The target was the YmaF family protein from Orenia metallireducens.

Target sequence: MGNYPDDGERPVRDRIYHLHRYRGTTSNEDRHDHNYEAVTGPPIYENNTHYHGYHSTTDVVERHRHSCQGRTGPAIPNLLGHTHILDGKTEFEDNHRHSYQSKTSNPIIKISNKD

Starting minibinder sequence: QSLNELVDRLLKIAKYLLKNRSEDPKIIREFLRVWVQAMKMSNPQDQSFLALLIISIRQKKPSFLKEFKKVIKEASPEDAAILRIYYERLKLIQ

Predicted starting complex, target first:
């Protein structure tokens, strides 16, 4: 039996997909910081590993907020599966921006209702 | 029977186990019997994602390891070897 799937056959990685929760506090800039907490998008498979897109907004502090968006680092294996690092800068808002760094949760398995 | 059919069954059972609080030992053992067959048909990348299923169930079902051990005891030598590798890993999870 060959190794090629039939037409329309989905690989296991696309049928058992996962997300990650992340949370943290931005750097202190202009005498304040912001909190964020959200869930990543689905996995993006590249370079014999995978990444997750993310897009969220911080809480409102000093009458403004920032957007956090980007792509995580590669999967970092551990006993419970893996994690990813978020390391970036917020969008510029109110004449400044913050940096952030956090580690995601372990995987949250999602089983599609279509399965 | 194809890998796709095995995964269909795995996802159906996993959805049931993760959605309900019941720990029916027959259902857990059936899941593990199907899971090991899927592992045998899978490349290493797919195996890593099949492993996420049993890690998730292990974390939510206190009796999972007990039933896992029973399946190992009754399995063929080939199946038991695969199951034992992952059983030892799951034992390390607090």
């Amino acid at each position: 039996m060959g190794n090629y799937p039939d037409d329309g056959e989905r690989p296991v990685r696309d049928r058992i997909y996962h997300l990650h929760r992340y949370r943290g506090t931005t750097s202190n800039e202009d005498r304040h910081d912001h909190n964020y907490e959200a869930v990543t998008g689905p996995p993006i498979y590249e370079n014999n590993t995978h990444y997750h897109g993310y897009h969220s907004t911080t809480d409102v502090v000093e009458r403004h907020r920032h957007s956090c968006q980007g792509r995580t680092g590669p999967a970092i294996p551990n006993l419970l599966g893996h994690t990813h690092i978020l390391d970036g800068k917020t969008e510029f808002e109110d004449n400044h921006r913050h940096s952030y760094q956090s580690k995601t949760s372990n995987p949250i398995i999602k089983i599609s209702n279509k399965d | 029977q194809s890998l796709n059919e095995l995964v269909d069954r795995l996802l159906k059972i996993a959805k049931y186990l993760l959605k309900n609080r019941s720990e029916d030992p027959k259902i857990i053992r059936e899941f593990l019997r199907v899971w090991v067959q899927a592992m045998k048909m899978s490349n290493p990348q797919d195996q890593s994602f099949l492993a996420l299923l049993i890690i998730s169930i292990r974390q939510k079902k206190p009796s999972f390891l007990k039933e896992f051990k029973k399946v190992i005891k009754e399995a063929s030598p080939e199946d038991a070897a695969i199951l034992r590798i992952y059983y030892e890993r799951l034992k390390l999870i607090q």

All structures and outcomes described here were computed, and none was confirmed by experiment.

The first mutant was L11F/L50M. Binder L11, in helix 1, lay against target R15, I111 and D115, and binder L50, in helix 3, against target V12. Relative to the starting design, predicted binding was far worse. The mutant could not be placed reliably on the target. An aromatic ring may have been too bulky at position 11, but the two effects could not be separated.

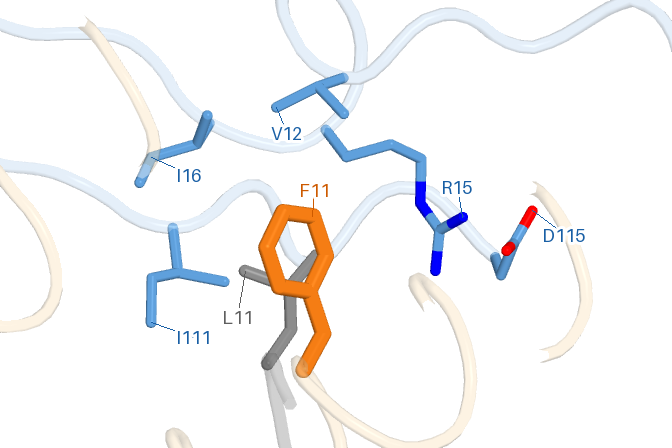
L11F near target R15, I111 and D115, with the old side chain gray, the new one orange and target residues blue. Only one of the repeated predictions is pictured each time, with dashes for its possible hydrogen bonds; the description keeps to bonds found in a majority of the models.

In K15E/F49W, the original K15 touched target I111 and hydrogen-bonded to the backbone of target S112, while F49 rested on target R13 and Y45. Predicted binding stayed about level, and the starting sequence remained the working design. E15 kept the I111 contact without the hydrogen bond, and the larger W49 additionally reached target H18 and H50. Elsewhere, hydrogen bonds to target R13 and N78 disappeared, so gains and losses may have cancelled.

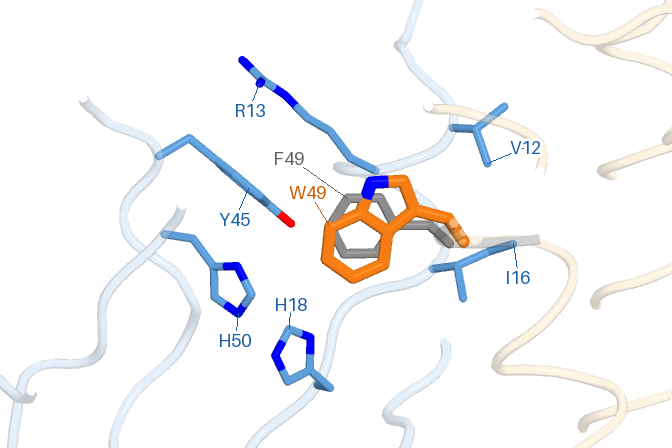
F49W with target R13, H18, Y45 and H50.

N4D altered a helix 1 residue that touched target E9 and hydrogen-bonded to target R15. Under this substitution, modelled binding was essentially unaffected, and it was not kept. D4 stayed against E9 and formed a salt bridge with R15. Exchanging one polar interaction for another beside an acidic neighbor probably offered little net benefit.

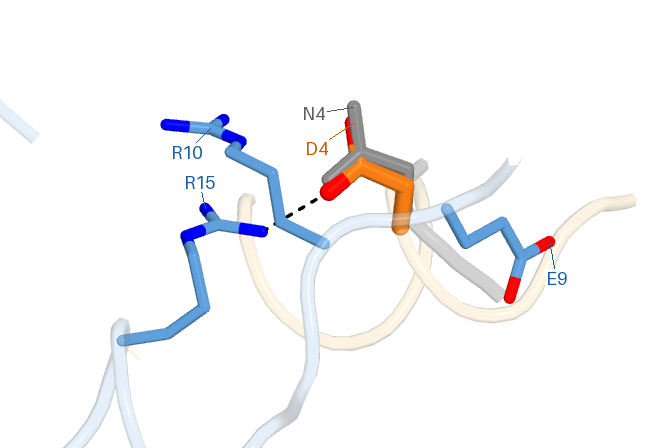
N4D with target E9, R10 and R15.

L11Y/F49W replaced the leucine facing target R15, I111 and D115 and the phenylalanine facing target R13 and Y45. The computed effect was strongly unfavorable, and no dependable binding arrangement emerged. Because W49 had been tolerated alongside E15, suspicion fell on Y11, the second aromatic tried at that position.

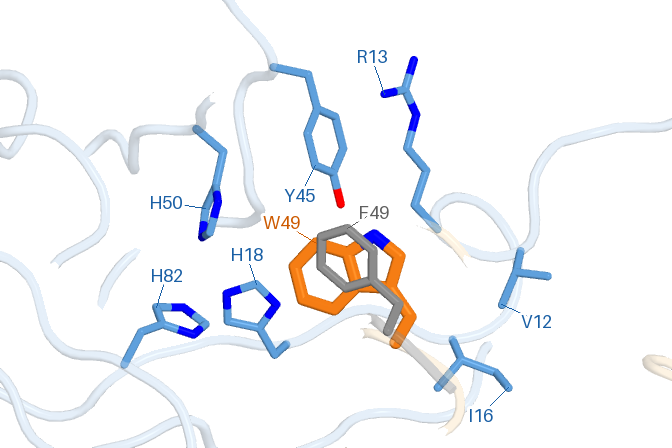
F49W with target R13, I16, H18 and Y45.

D8H/L52T changed an aspartate that formed a salt bridge with target R15 and a leucine that met target P107 and I109. Against the working design, the prediction was much worse. The position of the binder became uncertain. Losing the charge pair, shrinking a hydrophobic contact to a small polar side chain, or both could have been responsible.

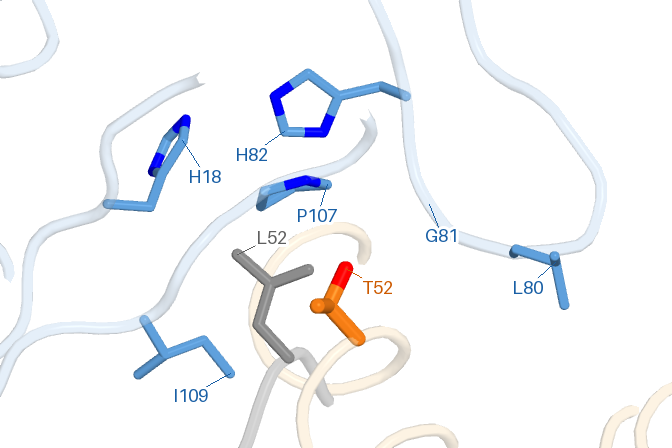
L52T with target H18, H82, P107 and I109.

S56E lengthened a helix 3 residue that only grazed target I109. Binding was predicted to hold steady, and the serine was retained. E56 made similarly marginal contact, presumably because a nonpolar isoleucine offered its carboxylate no partner.

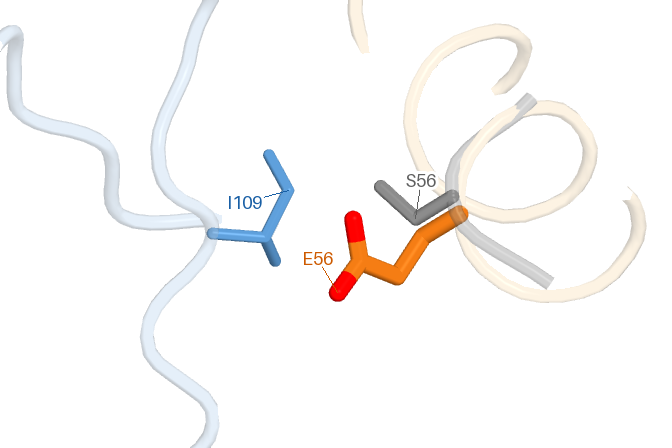
S56E beside target I109.

Q45P/F49E altered two helix 3 residues: Q45, which hydrogen-bonded to target R13, and F49, which lay on target R13 and Y45. With this pair, predicted binding was better, and the mutant became the working design. P45 settled against target R13 and Y45, while E49 contacted target R13, I16 and Y17 and hydrogen-bonded to target H18 and Y45. Nearby, binder D46 gained a salt bridge and a backbone hydrogen bond with R13, although binder R89 lost its bonds to the backbone of target N78 and L79. The new polar network plausibly suited the histidine, tyrosine and arginine here, with proline supplying compact nonpolar contact, but neither substitution was tested alone.

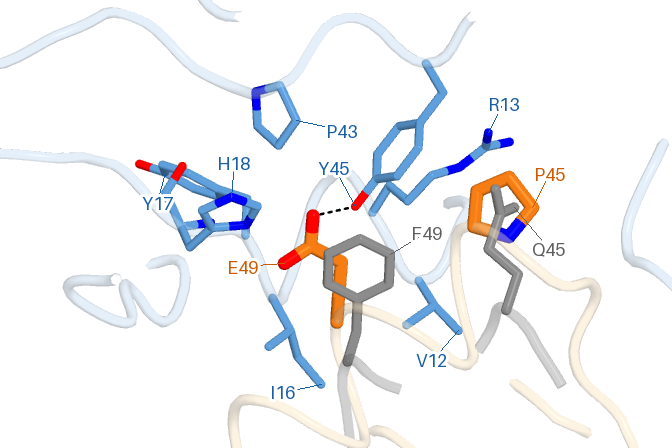
Q45P/F49E with target R13, I16, Y17, H18 and Y45.

L3A/L11M was made next. Binder L3 touched target V12, and L11 now lay among target R15, I16 and I111. The pair was computed to be highly unfavorable, yielding no trustworthy placement of the binder. Alanine may have given up useful hydrophobic contact, or the longer methionine may have fitted poorly.

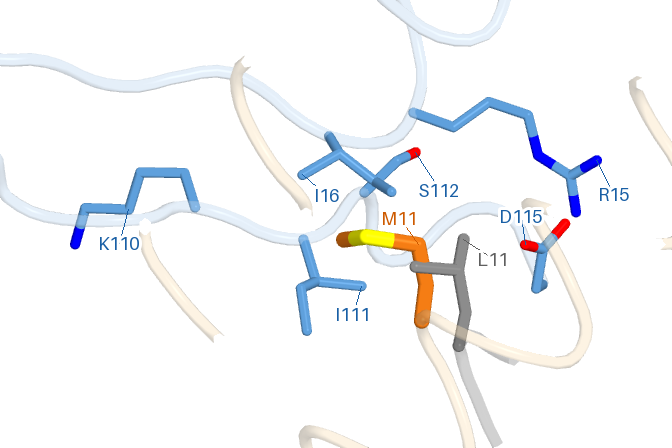
L11M, laid onto the earlier design's pose, with target R15, I16 and I111.

L3F/N43Q changed the leucine against target V12 and a loop asparagine that brushed target Y4 and R13. Compared with the working design, it was predicted to be about equivalent and was set aside. F3 touched target E9 as well as V12, and Q43 had no persistent contact. Position 3 apparently had room for a ring, without evident benefit.

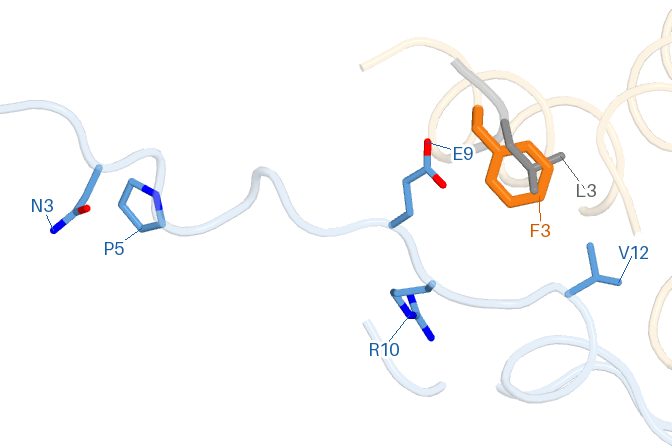
L3F with target E9, R10 and V12.

L11M/Q47D combined a change at the leucine contacting target R15, I16 and I111 with one at a helix 3 glutamine that had no stable contact. Predicted binding dropped sharply. The binder shifted, neither new residue engaged the target, and binder P45 and D46 lost contacts around target V12, R13 and Y45. Methionine was common to this mutant and L3A/L11M, which made it the likelier cause, though it was never isolated.

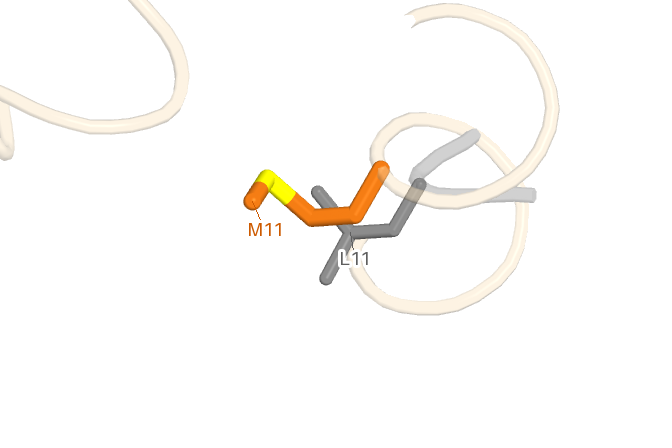
L11M, with the old binder laid onto the new pose and no target residue close enough to draw.

In D8N/Q59E, the original D8 paired with target R15 but also sat near the like-charged target D115, and Q59 only skimmed target L80. Under these substitutions, modelled binding was worse. N8 made a hydrogen bond to R15 in place of the salt bridge, E59 remained peripheral, and binder I55 lost contact with L80. The salt bridge may have been worth more than relief from the repulsion, in keeping with D8H/L52T, although Q59E could also have contributed.

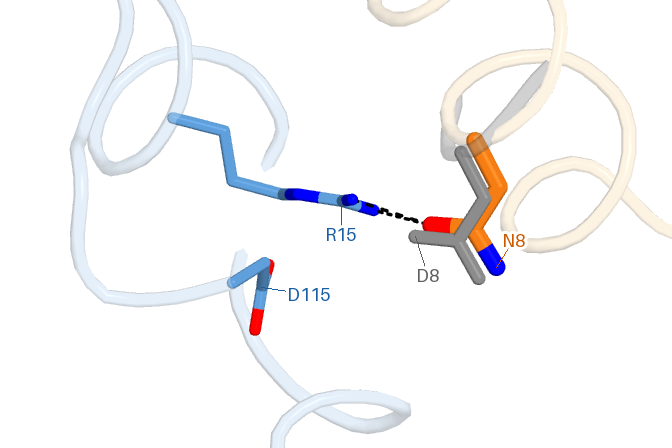
D8N with target R15 and D115.

L11V alone shortened the side chain lying among target R15, I16 and I111. Its predicted effect was strongly unfavorable. The binder adopted a different pose in which V11 had no lasting target contact. In this background, the leucine seemed to help hold helix 1 in place.

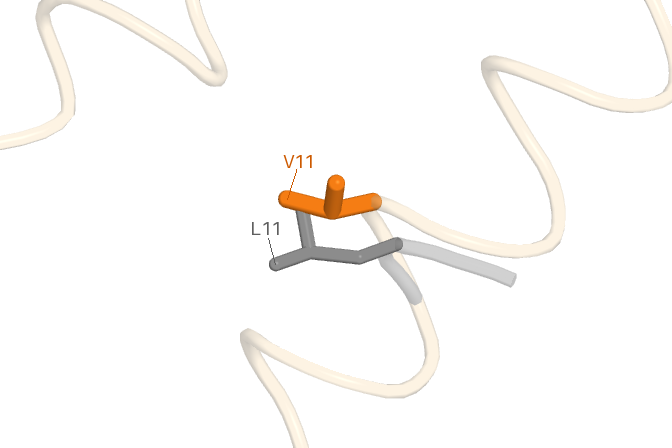
L11V, with the old binder laid onto the new pose and no target residue within drawing range.

S48E replaced a helix 3 serine at the fringe of target Y45. Relative to the working design, predicted binding was better, and the substitution was carried forward. E48 lay against Y45 with no new hydrogen bond or salt bridge, suggesting that its longer side chain helped by covering more of the ring.

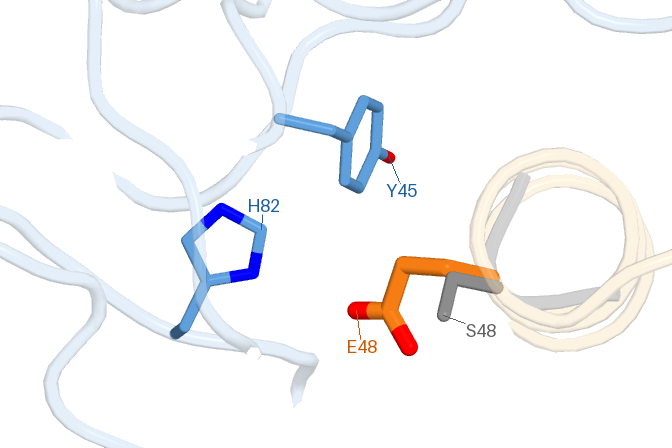
S48E with target Y45 and H82.

L11V/E74S revisited the leucine among target R15, I16 and I111 and also changed a helix 4 glutamate with no regular target contact. Computed binding went up, and this mutant became the working design. V11 preserved the leucine's contacts, while S74 stayed off the interface. Binder L53 gained contact with target I109 and D46 with target R13, whereas E49 drew away from R13 and target I16. The contacts did not explain the contrast with L11V alone. E48 may have steadied the pose enough to accommodate valine, or S74 may have acted indirectly.

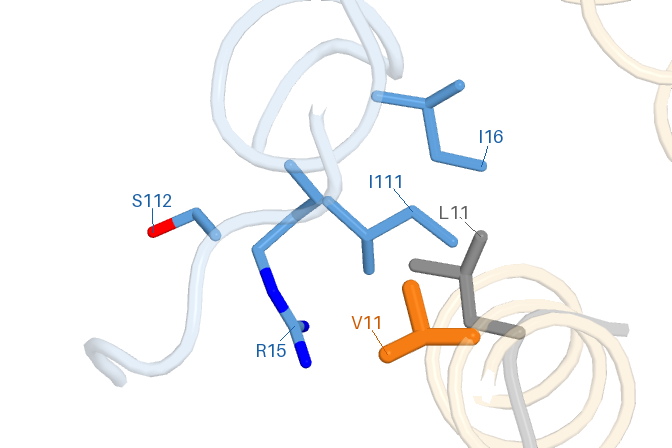
L11V with target R15, I16 and I111.

D46W/E49M replaced two acidic residues. D46 touched target P11, bonded to the backbone of target V12 and R13, and formed a salt bridge with R13. E49 lay against target Y17 and hydrogen-bonded to target H18 and Y45. With both exchanged, predicted binding was far worse, and the working design stood. W46 touched target V12, R13 and I16, and M49 touched I16 and Y17, but the polar bonds were gone and binder E48 left Y45. Hydrophobic contact apparently could not replace that network.

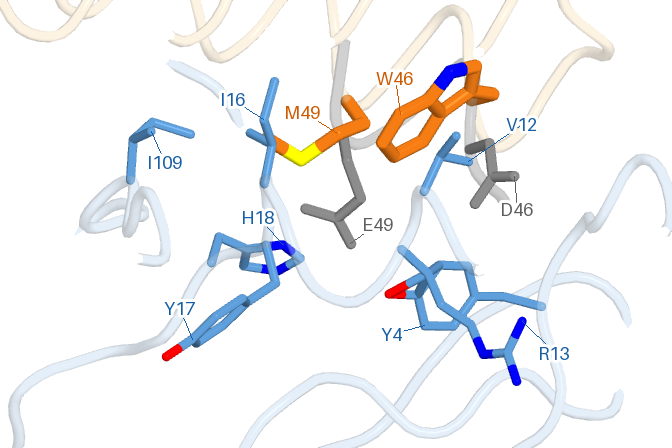
D46W/E49M with target V12, R13, I16, Y17 and H18.

E49Y/S56K changed the glutamate bonded to target H18 and Y45 and the serine that now rested on target I109. The prediction was markedly unfavorable. Y49 touched target R13, I16 and H18 and kept a hydrogen bond to Y45, but made none to H18. K56 added a hydrogen bond to the I109 backbone. Binder P45 lost contact with R13 and Y45, and V11 with I16. The ring may have displaced its neighbors in an interface that had settled around glutamate, although a role for K56 could not be excluded.

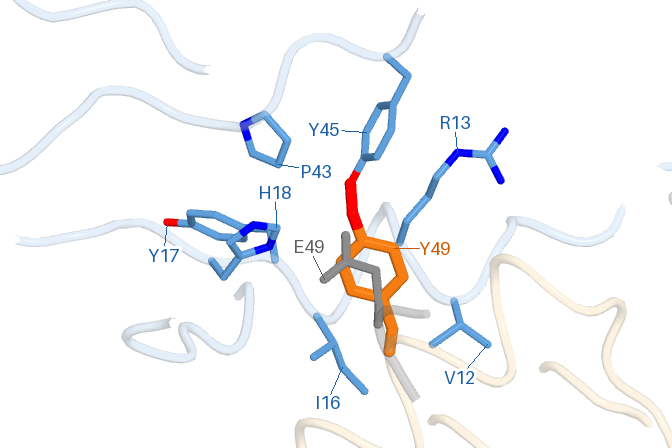
E49Y with target R13, I16, H18 and Y45.

The best design was therefore L11V/Q45P/S48E/F49E/E74S. It was predicted to bind far better than the start, and its interface was modelled with confidence.

Final sequence: QSLNELVDRLVKIAKYLLKNRSEDPKIIREFLRVWVQAMKMSNPPDQEELALLIISIRQKKPSFLKEFKKVIKSASPEDAAILRIYYERLKLIQ

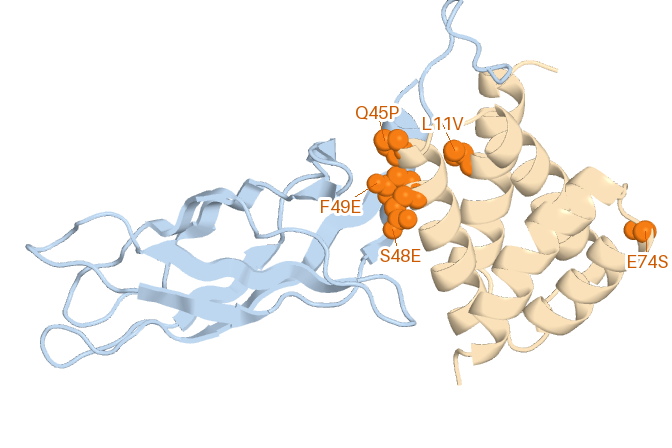
The final complex, with the target pale blue, the binder pale orange and side chains that differ from the start as orange spheres.

Overall, the predictions favored a polar center on binder helix 3: D46 bonding to target R13 and the adjacent backbone, E49 bonding to target H18 and Y45, and P45 and E48 covering Y45. Nonpolar contacts flanked it, with binder L50 on target V12, L52 and L53 around target I16, P107 and I109, and I55, L92 and I93 on target L79 and L80, though most of these were not varied. On helix 1, they favored an acidic residue at position 8 for target R15 and a branched aliphatic residue at position 11 for target I16 and I111, with valine succeeding only alongside E48 and S74. Changes to avoid, each seen only in paired substitutions, were aromatics or methionine at position 11, loss of the charge at position 8, and large hydrophobic or aromatic replacements for D46 and E49. Substitutions at positions 3, 4 and 56 brought no predicted gain.